The surface covered by the binder was formed mainly by helices of the target, an S-adenosylmethionine decarboxylase family protein from Flavobacterium, with smaller contributions from loops and a strand. It combined a patch of nonpolar side chains with a polar border that included lysines, an arginine and a cluster of acidic residues. The binder was a 64-residue minibinder that met this surface with two helices.

Target sequence: MDLPPYSPGLHKLVTLHVGEISKLTNSRGFVAVTNSILKKHELEKVGVAVHDFENESFTISYCLKESHICIHTWPEYNLLNLDVYLQDVEKVRAIIVDYIEYFEAEVIKDFEITR

Starting design: DREEELERVIESLINFIKFHAKQIERAIKELGAGSPEAKKEVRRLAKNAVENIKEFLEENKDIL

Structure prediction before any mutation:
Amino acid sequence: MDLPPYSPGLHKLVTLHVGEISKLTNSRGFVAVTNSILKKHELEKVGVAVHDFENESFTISYCLKESHICIHTWPEYNLLNLDVYLQDVEKVRAIIVDYIEYFEAEVIKDFEITR
Amino acid sequence: DREEELERVIESLINFIKFHAKQIERAIKELGAGSPEAKKEVRRLAKNAVENIKEFLEENKDIL
């Protein structure tokens, strides 16, 4: 017996409508709250790429020890796209709830993929 | 420019503190106020909030 069977994780992809545009143009605020969310759920960040655009929208990719979190904001539409992939299904759902709470957001699209 | 950056950092701090307060409120609601589970989770979340706020202040010490 060489390896246990692969156990799929959950990849949640959400589009959120955010009335408070300042959170869509503040990548530092997102990084700070993400550090708190990762600590809360006992997740380890191994890398992050941050890019702020001229219009102050931002995109961030987190490399986690066991998967990833990515965000792209669209302040001109009051929207953001967020995806969270982890092997721990319940943590994925909890993290999405945490982000909805931070952004005080309304969910526009919500997709799940096991992988 | 420097004044605008200070305002952004202060706004981020306020939002960050509000987020932590909301996390604690949600834990009480979900686990039941007064339950042993809620007390344990509230202590954990509060300890993490203090640590996270200290880290935020250190990261922004040049502006704050």
């Amino acid at each position: 017996m060489d390896l246990p069977p692969y156990s799929p994780g959950l990849h949640k992809l959400v589009t959120l409508h955010v009335g408070e545009i300042s959170k869509l143009t503040n990548s530092r605020g997102f990084v700070a709250v993400t550090n708190s969310i990762l600590k809360k759920h006992e997740l380890e960040k191994v890398g992050v790429a941050v890019h702020d655009f001229e219009n102050e929208s931002f995109t961030i990719s987190y490399c986690l020890k066991e998967s990833h979190i990515c965000i792209h904001t669209w302040p001109e539409y009051n929207l953001l796209n967020l995806d969270v992939y982890l092997q721990d299904v319940e943590k994925v759902r909890a993290i999405i709830v945490d982000y909805i709470e931070y952004f005080e957001a309304e969910v526009i699209k919500d997709f799940e993929i096991t992988r | 420019d420097r004044e605008e950056e200070l305002e952004r950092v202060i706004e981020s701090l306020i939002n960050f503190i509000k987020f932590h307060a909301k996390q604690i409120e949600r834990a009480i609601k979900e686990l039941g106020a007064g339950s042993p589970e809620a007390k344990k989770e509230v202590r954990r979340l509060a300890k993490n909030a203090v640590e996270n706020i200290k880290e935020f202040l250190e990261e922004n010490k040049d502006i704050l």

In the starting model, the binder's first helix laid Phe16 and Phe19 on the patch around target Val33, while its Lys22, Gln23 and Arg26 faced the acidic cluster of target Asp98, Glu101 and Glu104. The second helix ran past target Ser36, Lys39 and Lys40. Nothing was measured in a laboratory: the structures and the effect of every edit were computed. Each round made one edit to the binder and was compared with the template, the best design up to that point.

In round 1, Glu51 to Trp caused a large decrease in predicted affinity. The glutamate, on the second helix, had formed a salt bridge with target Lys39. The variant could not be placed on the target with confidence, so its contacts were unknown, but exchanging a complementary charge for a bulky neutral ring was a plausible cause.

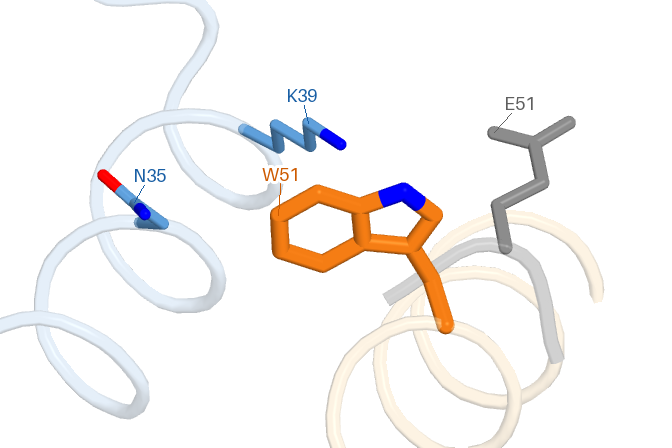
Glu51 to Trp is shown beside target Asn35 and Lys39, with the old side chain in gray, the new one in orange and target residues in blue. Here and below, any dashes link polar atoms that lie close in one sampled model; some don't hold up in repeat predictions, and the text doesn't count them.

Round 2, Glu11 to Asn, was predicted to be harmless. This first-helix glutamate had hydrogen-bonded to target Ser22 while lying close to the like charge of target Glu20. Asparagine made no lasting contact, and hydrogen bonds from binder Arg8 and Asn60 also disappeared. Relief of the repulsion may have offset these losses.

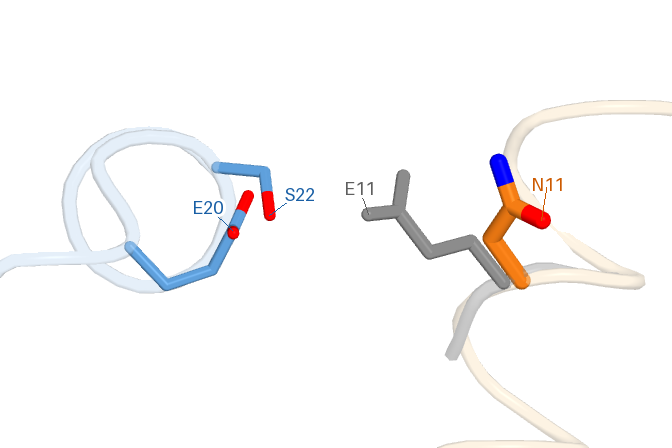
Glu11 to Asn is shown with target Glu20 and Ser22.

Predicted affinity fell sharply with Phe19 to Ile in round 3. From the first helix, the phenylalanine had rested against target Val33, Ile37, Asp98 and Tyr102. The variant had no reliable modelled position. Isoleucine is also hydrophobic, so the result suggested that shape mattered, with a short, branched side chain unable to replace a flat ring.

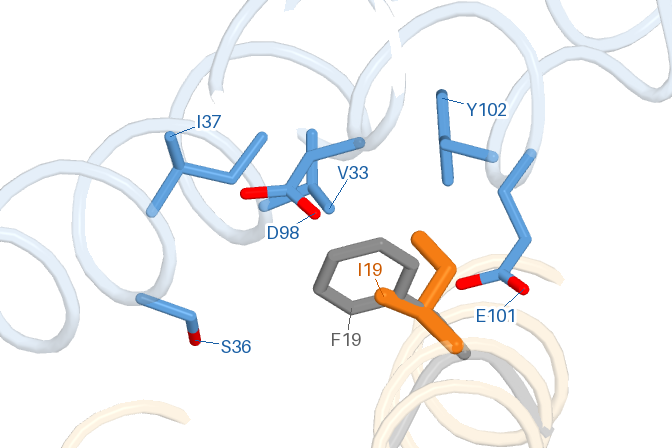
Phe19 to Ile, overlaid on the earlier design's pose, is shown among target Val33, Ser36, Ile37, Asp98, Glu101 and Tyr102.

Glu5 to His, in round 4, left predicted affinity about the same. Near the start of the first helix, the glutamate had only grazed target Arg28, and histidine found no steady partner. The hydrogen bond from binder Asn60 to that arginine was also lost, apparently at little cost.

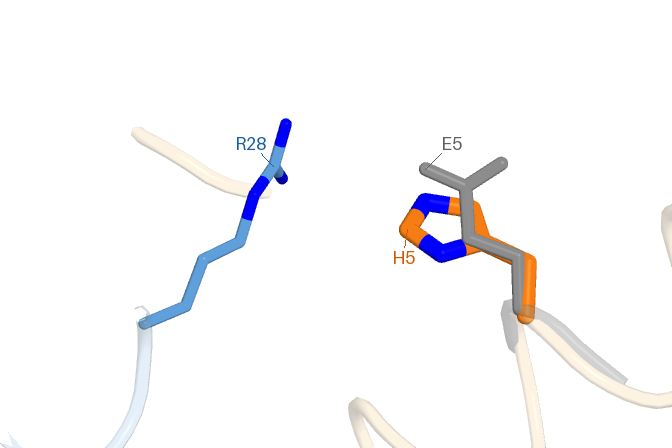
Glu5 to His is shown near target Arg28.

In round 5, Arg8 to Lys increased predicted affinity. Lysine preserved both interactions of the first-helix arginine, a hydrogen bond to the backbone of target Thr25 and a salt bridge with target Glu56. It also lay against target Asn26 and hydrogen-bonded to it through its own backbone. Nearby, binder Glu11 gained contacts with target Ser22 and Asn26, and binder Ser12 with the backbone of target Gly29, although binder Gln23 lost its packing against target Lys40. The slimmer cation may have let this end of the helix settle closer. The variant became the template.

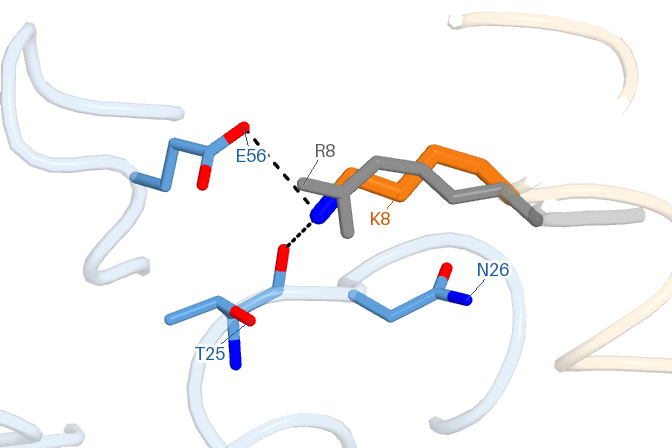
Arg8 to Lys is shown with target Thr25, Asn26 and Glu56.

Round 6 changed Lys22 to Pro, which was predicted to be very harmful. The lysine had lain along target Glu101 and formed a salt bridge with target Glu104. Proline kept neither contact, and binder Arg26, one turn away, lost its bridge to target Asp98. Besides removing a useful charge, proline probably distorted the first helix, since it cannot donate a backbone hydrogen bond.

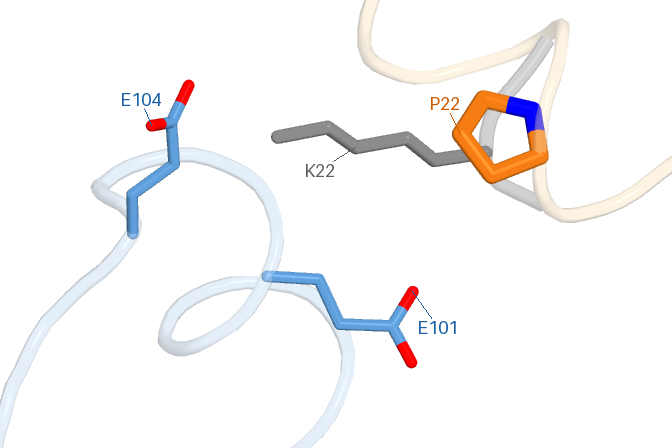
Lys22 to Pro is shown opposite target Glu101 and Glu104.

A large predicted decrease also followed Glu55 to Trp in round 7. The second-helix glutamate had paired with target Lys39, whereas tryptophan leaned on target Ala32 and Asn35. Binder Asn48 gained a hydrogen bond, but binder Asn52 lost its contacts with Lys39 and binder Lys8 its packing against target Asn26. The added ring seemed a poor exchange for the polar network around Lys39.

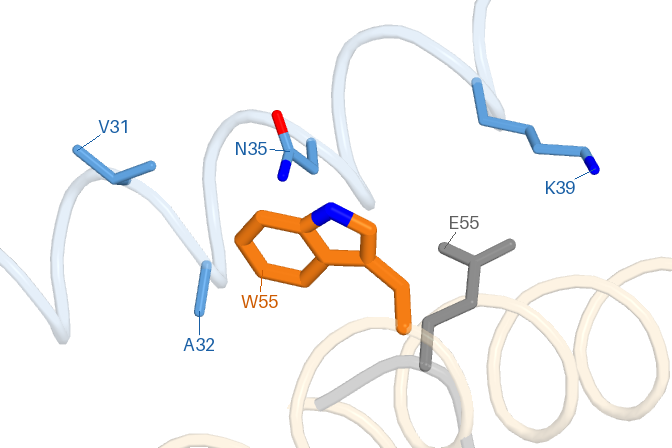
Glu55 to Trp is shown with target Val31, Ala32, Asn35 and Lys39.

Round 8 applied Glu11 to Asn to the template carrying Lys8, and predicted affinity decreased. Here the glutamate had hydrogen-bonded to both target Ser22 and Asn26 and had packed against Ser22. The shorter asparagine held none of these contacts, and binder Lys8 and Ser12 each lost one gained in round 5. An edit that had been neutral earlier was thus costly, probably because Glu11 now belonged to a larger network.

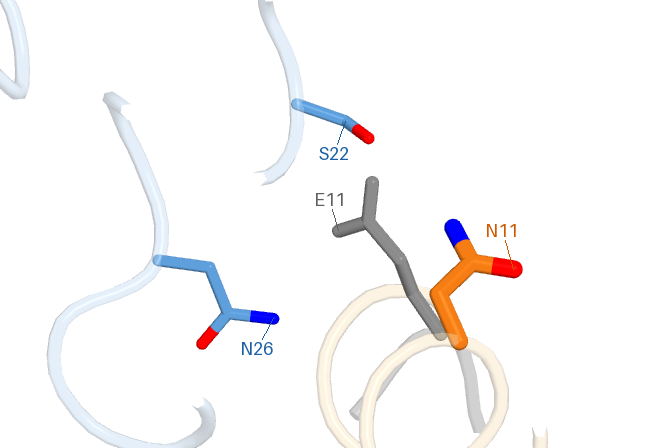
Glu11 to Asn is shown with target Ser22 and Asn26.

Gln23 to Lys, in round 9, was predicted to be strongly harmful. This first-helix glutamine had hydrogen-bonded to target Lys40, Asp98 and Glu101, and no dependable pose emerged without it. An amide can both donate and accept hydrogen bonds, which suits a site between opposite charges. Lysine can only donate, and it may also have been repelled by Lys40.

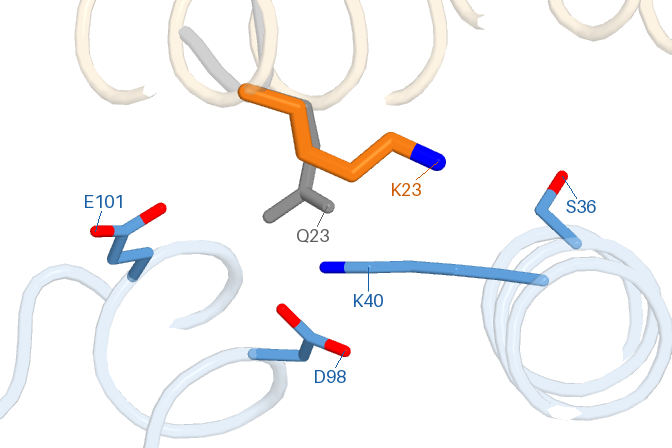
Gln23 to Lys is shown among target Ser36, Lys40, Asp98 and Glu101.

In round 10, Asn52 to Val was predicted to be helpful. The second-helix asparagine had both hydrogen-bonded to and packed against target Ser36 and Lys39. Valine gave up the hydrogen bonds but kept the packing and extended it to target Asn35, while binder Glu11 lost its packing against target Ser22. A compact nonpolar group may have fitted better here, since a polar one must shed water to enter an interface. The edit was carried forward.

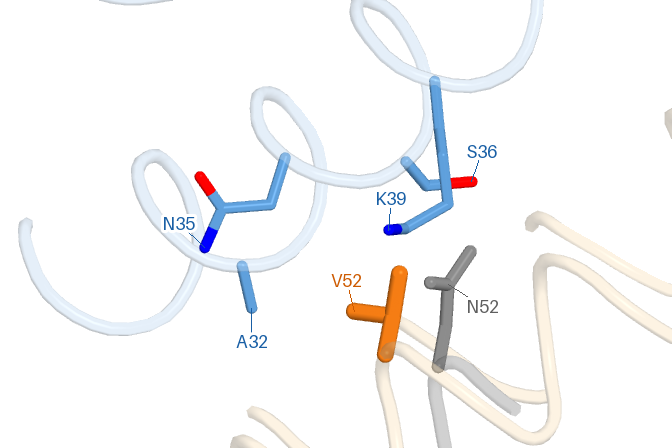
Asn52 to Val is shown against target Ala32, Asn35, Ser36 and Lys39.

Predicted affinity increased with Ser12 to Ala in round 11. The serine had hydrogen-bonded to target Asn26 and the backbone of target Gly29; alanine instead sat against target Arg28, and binder Phe16's neighbor on the second helix, Phe56, lost contact with target Ala32. Alanine's strong helix preference and the easier burial of a methyl group may have outweighed the lost bonds. The template now carried Lys8, Ala12 and Val52.

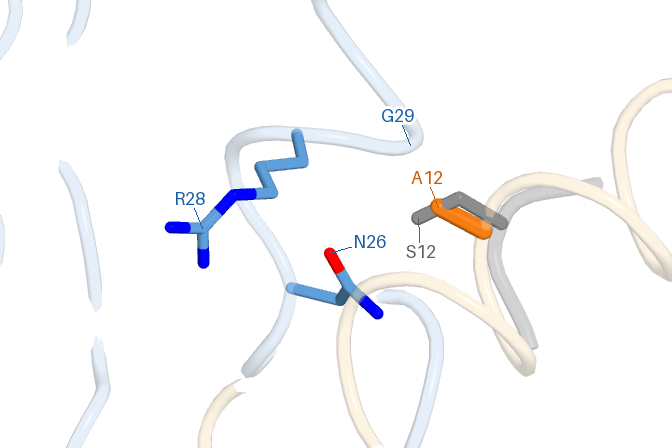
Ser12 to Ala is shown with target Asn26, Arg28 and Gly29.

Round 12, Glu5 to Met, made no appreciable difference to predicted affinity. In this template the glutamate had formed a salt bridge with target Arg28, which methionine only brushed. As with histidine earlier, the position appeared tolerant, perhaps because an exposed ion pair near the end of a helix contributes little.

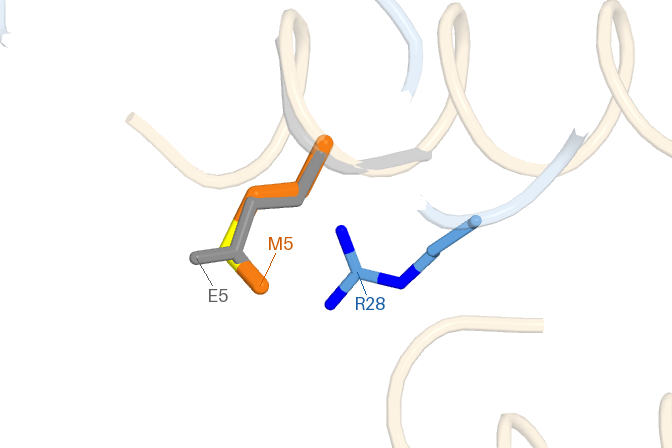
Glu5 to Met is shown near target Arg28.

Phe19 to His was predicted to be harmless in round 13. Histidine retained contact with target Val33 and Tyr102 but not with Ile37 or Asp98, and binder Phe16 no longer reached Val33. Set beside the isoleucine result, albeit from an earlier template, this suggested that a flat ring mattered more than hydrophobicity. The template kept its phenylalanine.

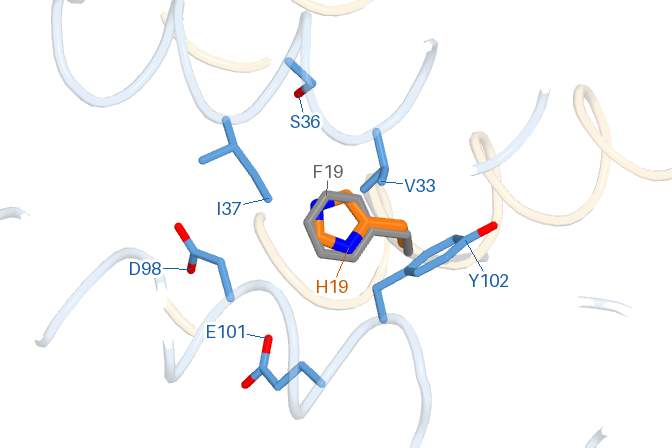
Phe19 to His is shown among target Val33, Ser36, Ile37, Asp98, Glu101 and Tyr102.

In round 14, Glu51 to Tyr lowered predicted affinity. Tyrosine lay against target Lys39 in place of the salt bridge. Binder Phe56 regained contact with target Ala32, but binder Val52 lost it, and binder Phe16 parted from target Ser36. Both aromatic replacements at position 51 had therefore been unfavorable, consistent with a preference for negative charge beside Lys39.

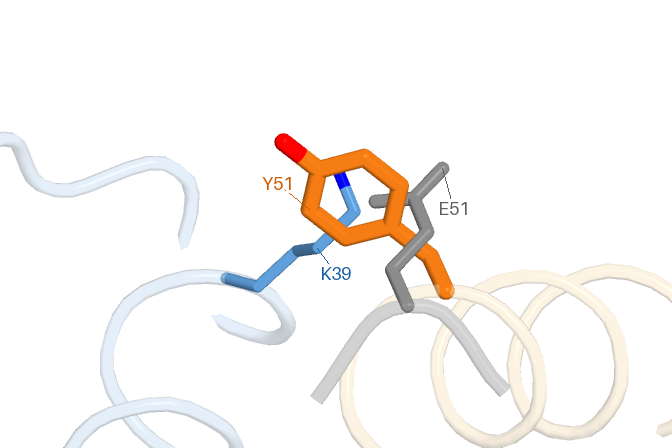
Glu51 to Tyr is shown beside target Lys39.

Arg44 to Pro, in round 15, brought a steep decrease in predicted affinity. The arginine had packed against target Lys40 and hydrogen-bonded to its backbone. Proline had no stable contact, and the renewed touch of binder Phe56 on target Ala32 did not compensate. The lost side chain and a disturbed second helix could each have contributed.

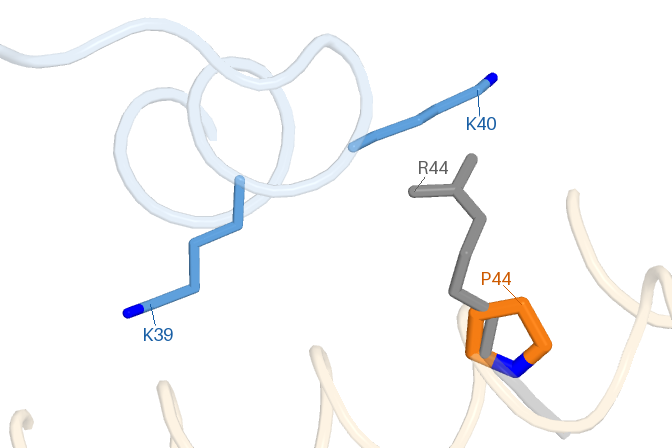
Arg44 to Pro is shown with target Lys39 and Lys40.

With Phe16 to Ile in round 16, predicted affinity was essentially unchanged. Isoleucine still covered target Ala32 and Val33, though not Ser36, and binder Phe56 replaced binder Val52 against Ala32. Unlike position 19, this first-helix site seemed to need only a nonpolar side chain of reasonable size. The edit was not retained.

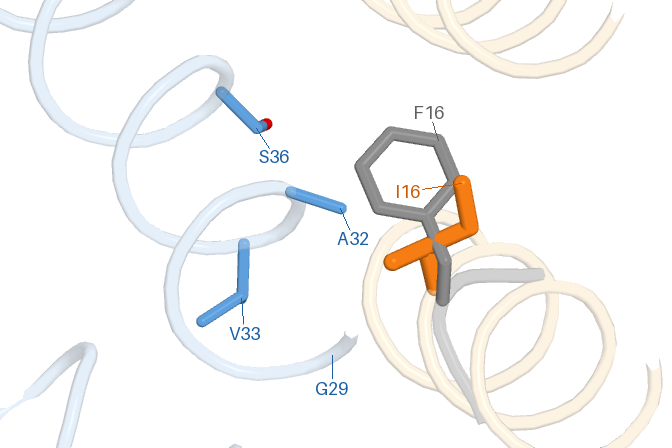
Phe16 to Ile is shown with target Gly29, Ala32, Val33 and Ser36.

Round 17, Val52 to Pro, was predicted to be highly harmful. Valine had touched target Ala32, Asn35, Ser36 and Lys39, while proline reached only Lys39. Binder Asn48 and Glu51 lost their contacts with that lysine and binder Phe16 its contact with Ser36, although binder Phe56 returned to Ala32. Such scattered changes were consistent with a distorted second helix.

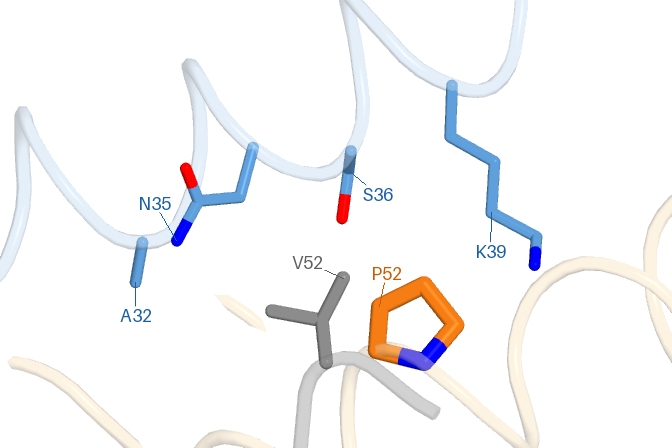
Val52 to Pro is shown with target Ala32, Asn35, Ser36 and Lys39.

The best design overall was the template from round 11, combining Arg8 to Lys, Ser12 to Ala and Asn52 to Val. Its interface was modelled with confidence, and its predicted affinity was far higher than that of the starting design.

Final design: DREEELEKVIEALINFIKFHAKQIERAIKELGAGSPEAKKEVRRLAKNAVEVIKEFLEENKDIL

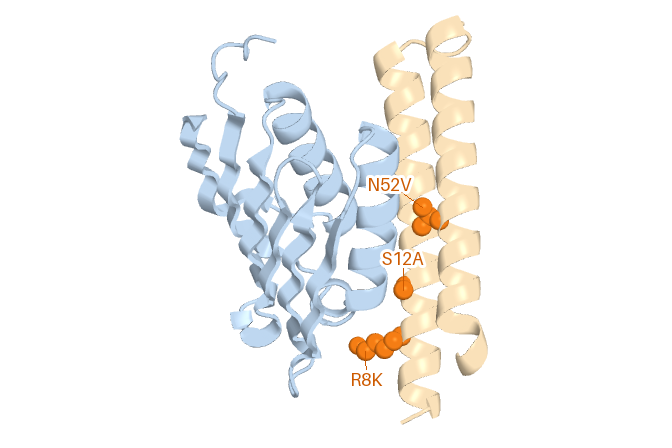
The whole final complex is shown with the target in pale blue, the binder in pale orange and the side chains that differ from the start as orange spheres.

On the binder's first helix, the predictions favored a flat ring at position 19 against target Val33 and Tyr102, supported by a nonpolar residue at 16. They favored glutamine at 23, between target Lys40 and the acidic cluster, and lysine over arginine at 8, facing target Thr25, Asn26 and Glu56. With Lys8 present, glutamate was preferred at 11, whereas position 5 tolerated both replacements tried. Small nonpolar side chains were favored over polar ones at 12 and at 52, where the helices lay against the target.

On the second helix, the predictions favored glutamates at 51 and 55 to pair with target Lys39. Binder Lys22 and Arg44 also made useful-looking contacts, but each was replaced only by proline, so the value of their side chains remained uncertain. The choices to avoid, according to the predictions, were aromatic rings in place of the acids beside Lys39, isoleucine at 19, lysine at 23, and proline within either helix.